The target was the putative uridine kinase C227.14 from Schizosaccharomyces pombe.

Target sequence: MALQVDAPDVSSYDELYNRAVELLKHQQRVLIGLAGGPGSGKSTLCAILAKAWNERFGSEIVKIIPMDGFHYSLEELDRFDNPEKARALRGAEWTFDADLFYSLVRLMKKITDRELYAPSFDHAIGDPVVDDICVEPKNRILIFEGNYLLLNKPPWSDACKLYDIKAYLPVEHSVARARVAHRHLVSGLCATEEEAIERTDRNDMINLTFVEKNMVTPDIVLQQLRLKTVKTSSL

Starting nanobody, numbered sequentially along the chain: QWQLVESGGGLVQAGGSLRLSCTASGFTFHRYYMGWYRQTAGNEREWVAFITYGGRTVYADSVKGRFTISRDNAKNTVYLQMNSLKPEDTAVYYCAAVMEPSGDYWHWGQGTPVTVSS

Folding the sequences together gives this model.
């Protein structure tokens, strides 16, 4: 795959790649924790990096495991003390099954000789799909990506001890706000632009600030992608 | 405290079947991978099967098609149905939980011996 980017400084992406490849000389599996707040474009960046790295290796050496598969299901949220609040604030740290996430990071770090499974998130259903992502022994680089991967709070902080490389994708708040509000409109979560902005300010921007104030120090700070061609989603 | 109790082992003729059970207490059973391992004297424990909390199963090549792992979350129990048993399946079988709060990956029971006679 040829990346269609504006000729920006991509040295941080090369640094991430070079660190991962060096570790592969000495260990079967390399775990990358790639954090970024809502609207950072982390999912798009991870997809681009995985495609580029897999092409360079000539195999599916990279597997992406999005944190969004670790949402509590809507049914699980309905069992919280305040279900209306839990649904309204879905995306906040406490609406994710952090214990399940940590257990799977530990498992995937230790067990490299057989297939393992992680949940995904189905946006059409609006809920997790159990055991939807298959991790195979050939997937020697795992990129976990999500809002809270570097959060300095157990069990997220315990998972940080297991990542070989901690990467962070920062975003300006005005950019994040615009991206998230647009996504709420096009997904149908919000009916109007005013509603989308209001929801973004009350939920997603609070979550972004929470992450920024409570994260462990990353090993690498990544640059934003600047694409010359039109992008219709995050970034 | 975490407890895992295996049962169902015994002596069986080659080609026969056994069903092992493992009852768990002291932890949130339905949130963990559960597995079976086996061990012969003087050797390291050998992985046999896993079952995810969502019910997907993974098997060692030596037992695929002959063994079936299952779980009943309501009873906090994991099972191993062993069919078409061979003398080389003779071992002590251990139930395991993947995660333990104290940091050990595996929390083991006492084991249940299985002997397959030719």
């Amino acid at each position: 795959m040829a990346l269609q980017v504006d000729a920006p400084d991509v040295s941080s992406y090369d640094e991430l790649y070079n660190r991962a490849v060096e570790l592969l000389k000495h260990q079967q599996r390399v775990l990358i924790g790639l954090a970024g707040g809502p609207g950072s474009g982390k999912s798009t960046l991870c997809a681009i990096l995985a495609k580029a790295w897999n092409e360079r290796f000539g195999s599916e050496i990279v597997k992406i495991i999005p944190m969004d598969g670790f949402h509590y299901s809507l049914e699980e949220l309905d069992r919280f003390d305040n279900p209306e609040k839990a649904r309204a604030l879905r995306g906040a740290e406490w609406t994710f099954d952090a214990d399940l996430f940590y257990s799977l990071v530990r498992l995937m770090k230790k067990i490299t000789d057989r297939e393992l499974y992680a949940p995904s998130f189905d946006h059409a259903i609006g809920d997790p799909v159990v055991d939807d992502i298959c991790v195979e022994p050939k997937n020697r680089i795992l990129i976990f990506e999500g809002n809270y991967l570097l959060l300095n709070k157990p069990p997220w902080s315990d998972a940080c001890k297991l990542y070989d490389i901690k990467a962070y994708l920062p975003v300006e708040h005005s950019v994040a706000r615009a991206r998230v509000a647009h996504r709420h409109l096009v997904s149908g979560l919000c009916a109007t632009e005013e509603e989308a902005i209001e929801r973004t300010d009350r939920n997603d921007m609070i979550n972004l600030t929470f992450v920024e104030k409570n994260m462990v120090t990353p090993d690498i700070v990544l640059q934003q992608l600047r694409l010359k061609t039109v992008k219709t989603s995050s970034l | 405290q975490w407890q895992l109790v295996e049962s169902g082992g015994g002596l069986v003729q080659a080609g026969g079947s056994l069903r092992l059970s493992c009852t768990a207490s002291g932890f949130t059973f339905h949130r963990y991978y559960m597995g079976w391992y086996r061990q012969t004297a003087g050797n390291e424990r050998e992985w046999v099967a896993f079952i995810t909390y969502g019910g997907r199963t993974v098997y060692a090549d030596s037992v695929k098609g002959r063994f079936t792992i299952s779980r009943d979350n309501a009873k906090n129990t994991v099972y191993l149905q062993m069919n078409s048993l061979k003398p080389e399946d003779t071992a002590v079988y251990y139930c395991a939980a993947v995660m333990e709060p104290s940091g050990d990956y595996w929390h083991w029971g006492q084991g249940t011996p299985v002997t397959v006679s030719s």

All the structures and binding effects described here were computed, and none was measured.

## Variant 1: M99P

We begin in the binder's CDR3, where M99P replaced a methionine that lay against Arg106, on a helix of the target. Following this edit, the complex showed greatly improved predicted binding, and the variant became the best design so far.

Pro99 kept the contact with Arg106 and also reached the target's Leu107. Nearby, the binder's Trp106 moved onto target Lys110, while it and the binder's Phe50 both lost touch with target Ile111. Proline restricts the backbone, so it may have held the loop in a shape that suited this helix.

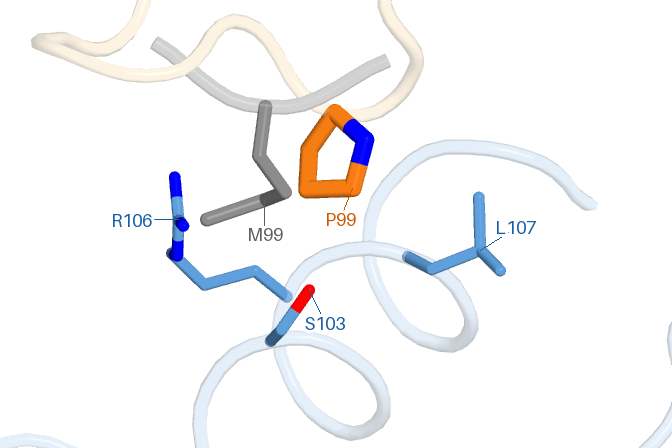
M99P with target Ser103, Arg106 and Leu107, the old binder laid onto the new pose; in close-ups the old side chain is gray, the new one orange and target residues blue. Here and below, any dashes link polar atoms that lie close in one sampled model; the text counts only contacts that most of the models share.

## Variant 2: R31Q

In CDR1, the binder's Arg31 formed a salt bridge with the target's Asp97, and R31Q exchanged it for a neutral amide. Taken alone, this edit was predicted to leave the nanobody binding far less tightly than the best design so far, and it was dropped.

The modelling no longer placed the binder reliably on the target. Glutamine can form hydrogen bonds but not a salt bridge, which suggests that the positive charge mattered here.

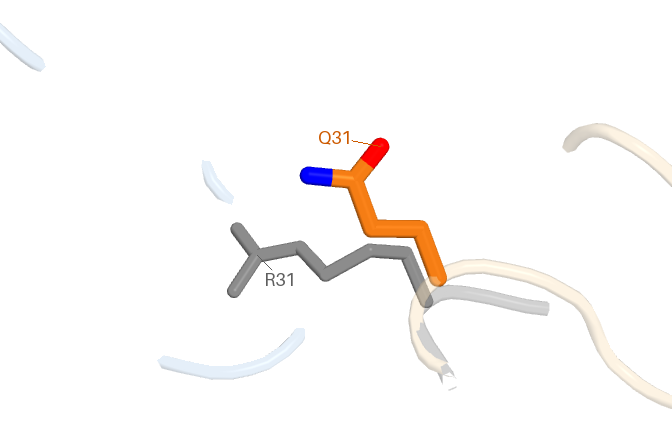
R31Q, with the old binder laid onto the new pose and no target residue near enough to draw.

## Variant 3: P99R

Back in CDR3, P99R replaced the proline that rested on the target's Arg106 and Leu107. This variant was computed to bind much more weakly than the best design so far, so proline stayed.

No dependable pose emerged, leaving only chemistry to reason from. Methionine had been tolerated here, so losing proline's rigidity was probably not the whole story. Arginine would also have brought a positive charge up against the target's own Arg106.

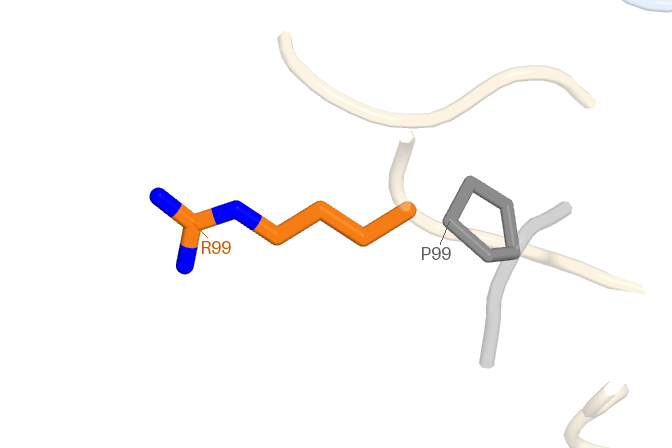
P99R, with the old binder superposed on the new pose and no target residue within drawing range.

## Variant 4: T52R+Y53L

T52R+Y53L changed neighbours in CDR2. The binder's Thr52 had touched target Tyr117 and Asp131, hydrogen bonding to the latter, while its Tyr53 had covered target Leu100, Leu104 and Val130. Predicted affinity after the pair of edits was sharply reduced, and neither was kept.

The binder's position became uncertain. Arginine may have been too large for the threonine's place, or leucine too short to cover the hydrophobic patch. Because the edits came together, we cannot assign the loss to either.

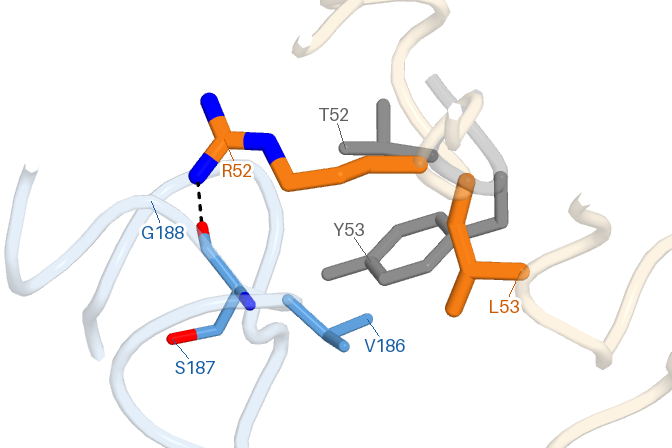
T52R+Y53L with target Val186, Ser187 and Gly188, the old binder laid onto the new pose.

## Variant 5: R31K

R31K put lysine in place of the binder arginine that paired with the target's Asp97. The prediction made this a better binder than the best design so far, and the edit was carried forward alongside M99P.

Lys31 kept the salt bridge to Asp97 and also formed one with the target's Glu76. Set beside the glutamine result, this pointed to a need for positive charge, with lysine perhaps fitting between the acidic groups better than arginine did.

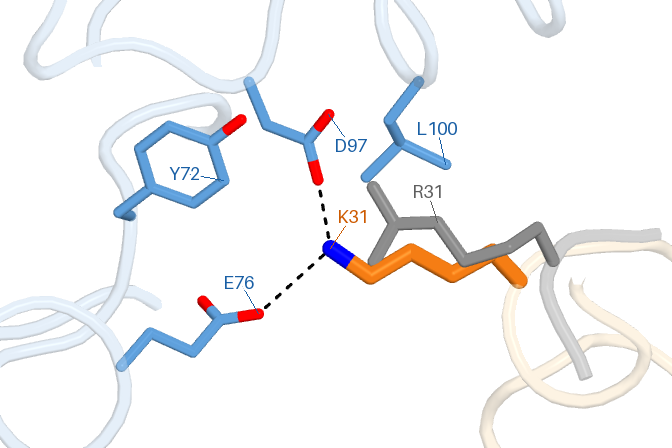
R31K with target Tyr72, Glu76, Asp97 and Leu100.

## Variant 6: V58F

The binder's Val58, in CDR2, leaned on the target's Glu115, and V58F gave it an aromatic ring. Following the edit, the modelled complex showed severely impaired binding, and valine remained.

There was no trustworthy pose from which to read contacts. A plausible explanation is that the rigid ring needed more room than this part of the interface offered.

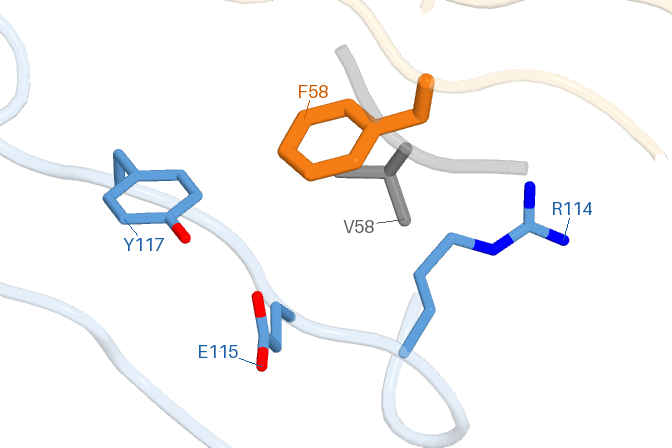
V58F with target Arg114, Glu115 and Tyr117.

## Variant 7: F50N

Also in CDR2, F50N replaced a phenylalanine that sat against the target's Arg114 and Leu116. On its own, this edit was expected to make binding far weaker than in the best design so far, and it was set aside.

The calculation did not settle on a convincing complex. A small, polar asparagine presumably could not stand in for a broad ring, which suits both a leucine and the long side chain of an arginine.

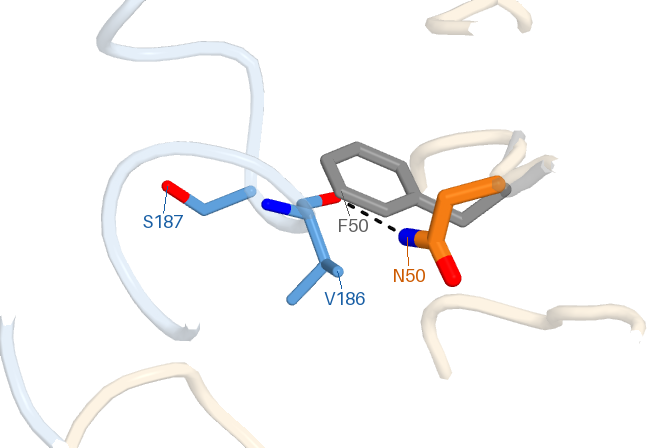
F50N with target Val186 and Ser187, the old binder overlaid on the new pose.

## Variant 8: V58L

V58L lengthened the binder valine beside the target's Glu115 by a carbon. This variant was predicted to bind less tightly than the best design so far and was not retained.

Leu58 still touched Glu115, but contacts shifted elsewhere. The binder's Lys31 lost its salt bridge to target Glu76, while gaining contact with target Asp99 and Leu100 and a backbone hydrogen bond to Ser103. The binder's Phe50 and Thr52 came away from target Leu116 and Tyr117, respectively. Leucine's shape may have nudged the whole nanobody into a poorer fit.

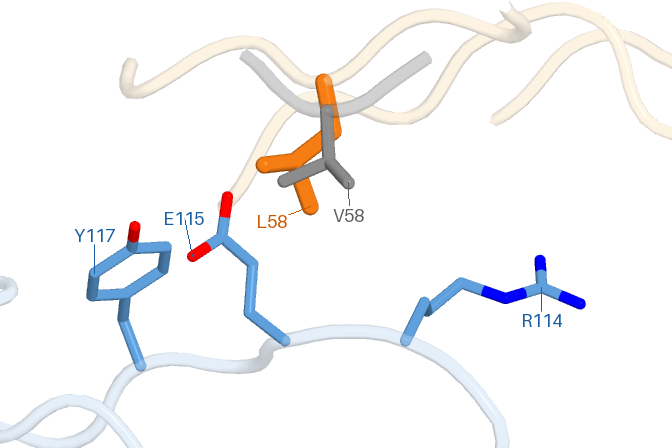
V58L with target Arg114, Glu115 and Tyr117.

## Variant 9: V58I

V58I replaced the same valine, still resting on the target's Glu115, with isoleucine. Computed affinity after this edit was improved, and it joined M99P and R31K in the best design so far.

Ile58 held on to Glu115 and extended to the target's Tyr117, although a backbone hydrogen bond between binder Gly54 and target Asp131 was lost. Like valine, and unlike leucine or phenylalanine, isoleucine branches at the beta carbon. It probably preserved valine's fit near the backbone while adding a little reach.

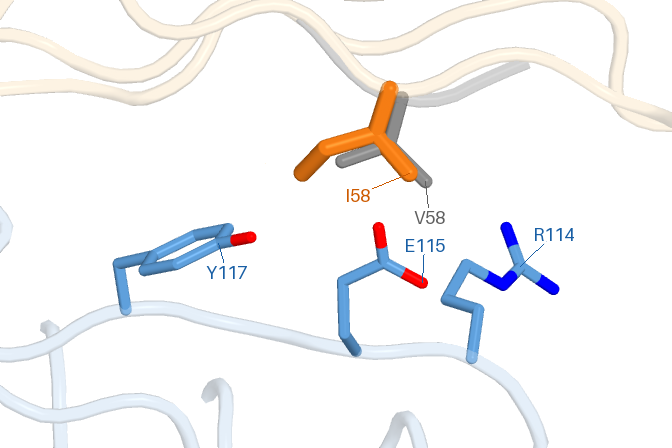
V58I with target Arg114, Glu115 and Tyr117.

## Variant 10: R56M

The binder's Arg56, in CDR2, lay along the target's Tyr117 and Asp131 and hydrogen bonded to the backbone of Asp131. With R56M, predicted binding was on par with the best design so far, which kept its arginine.

Met56 touched the same residues without the hydrogen bond, and binder Lys31 gained close packing with target Asp97. This suggested that a long side chain mattered more at position 56 than its charge.

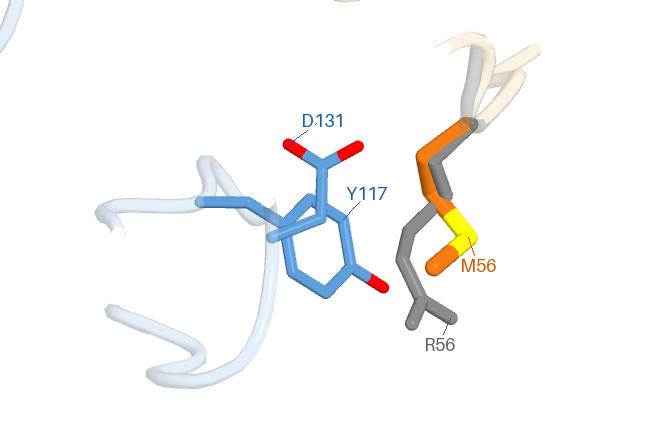
R56M with target Tyr117 and Asp131.

## Variant 11: H30K

H30K changed a CDR1 histidine that had no consistent contact with the target. Following the edit, the complex showed essentially unchanged predicted binding, and His30 stayed.

Lys30 sat near the like charge of the target's Arg79. Meanwhile, binder Glu100 gained salt bridges to target Arg106 and Lys110, and binder Ser102 a backbone hydrogen bond to Arg106. The binder's Thr52 and Val98 lost their respective contacts with target Tyr117 and Leu107. These gains and losses may have cancelled out.

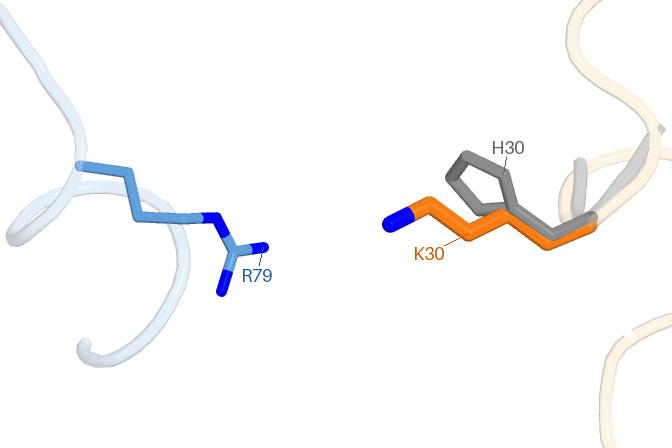
H30K with target Arg79.

## Variant 12: Y33F+T52G

Y33F+T52G spanned CDR1 and CDR2. The binder's Tyr33 had pressed against target Leu107 and Leu116 and hydrogen bonded to the backbone of Tyr117. Its Thr52 had contacted target Tyr117 and Asp131, with a hydrogen bond to the aspartate. Taken together, the edits were predicted to give far weaker binding than the best design so far, and both were discarded.

No reliable binding arrangement was found. Each edit removed a hydrogen-bonding hydroxyl, and glycine may also have loosened CDR2, but this variant could not separate those effects.

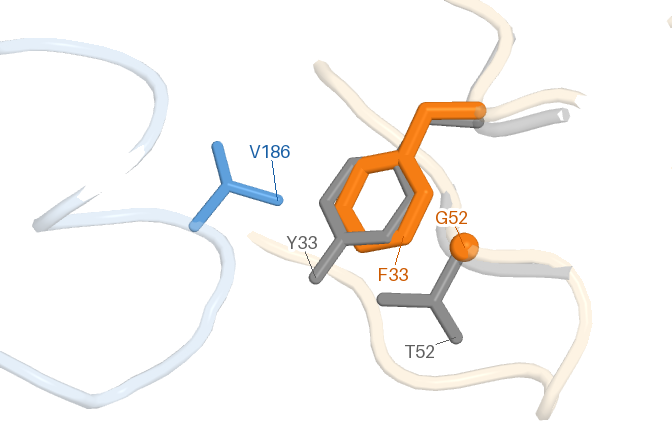
Y33F+T52G with target Val186, the old binder laid onto the new pose.

## Variant 13: R56N

R56N put asparagine in place of the binder arginine that ran along target Tyr117 and Asp131 and bonded to the latter's backbone. In the prediction, this variant probably bound less tightly than the best design so far, and arginine was retained.

Asn56 touched and hydrogen bonded to Asp131, but neither it nor binder Thr52 now reached Tyr117. Elsewhere, binder Lys31 gained packing with target Asp97, and binder Glu100 a salt bridge to target Lys110. Since methionine had maintained both the Tyr117 contact and predicted binding, uncovering that ring was a plausible cost.

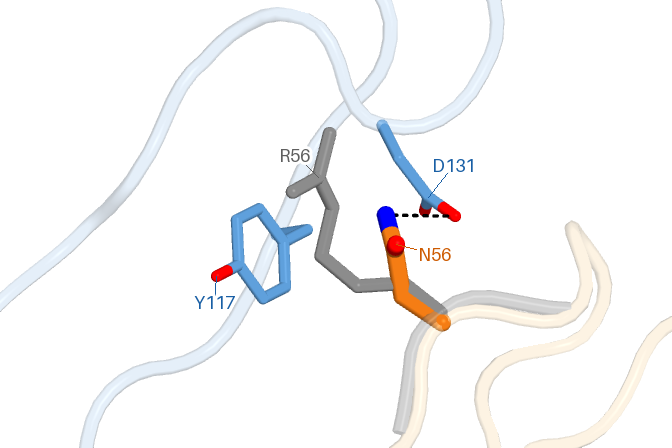
R56N with target Tyr117 and Asp131.

## Variant 14: H30R

H30R replaced the binder's His30, which had no regular partner on the target, with arginine. The result was expected to bind about as well as the best design so far, and the edit was not carried forward.

Arg30 formed a salt bridge with target Glu76, and binder Asp104 gained a backbone hydrogen bond to target Lys110. These added contacts did not explain why predicted binding stayed level.

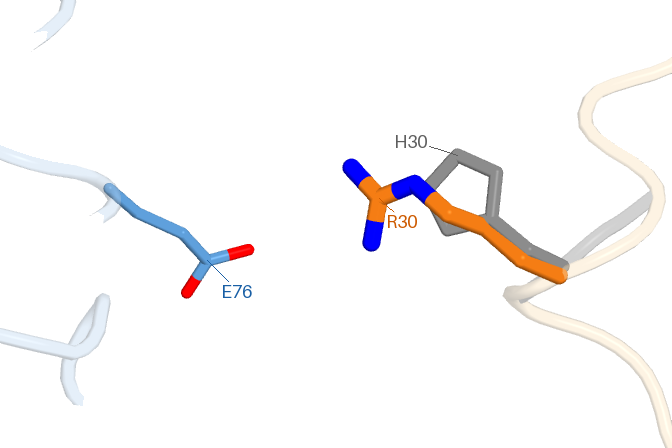
H30R with target Glu76.

## The overall best design and what the predictions favored

The best design overall carried R31K+V58I+M99P. It was predicted to bind far better than the starting nanobody, and its interface was modelled with confidence.

Final sequence: QWQLVESGGGLVQAGGSLRLSCTASGFTFHKYYMGWYRQTAGNEREWVAFITYGGRTIYADSVKGRFTISRDNAKNTVYLQMNSLKPEDTAVYYCAAVPEPSGDYWHWGQGTPVTVSS

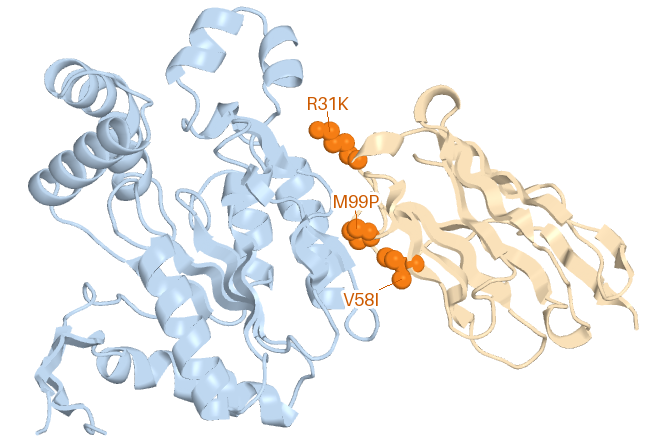
The whole final complex, with the target pale blue, the binder pale orange and the side chains changed by R31K+V58I+M99P as orange spheres.

So what did this target want from a binder? The predictions favored a positive charge at position 31, preferably lysine, facing the target's Glu76 and Asp97. They favored proline at 99, against the helix bearing target Arg106, and a beta-branched side chain at 58, best of all isoleucine, beside target Glu115 and Tyr117. At 56, a long side chain that reached Tyr117 served whether charged or not, while the changes at 30 made little difference.

The binder's aromatic residues supplied much of the remaining interface. Tyr33 lay on target Leu107 and Leu116, Phe50 on Ile111, Arg114 and Leu116, and Tyr53 on Leu100, Leu104 and Val130. The binder's Trp47 and Trp106, never edited, met target Arg114 and Lys110, and its Thr52 hydrogen bonded to target Asp131. Tyr33, Thr52 and Tyr53 looked worth preserving, though they were only changed in pairs.

The predictions argued against neutral glutamine at 31, arginine at 99, leucine or phenylalanine at 58, and a short polar side chain at 50 and probably at 56.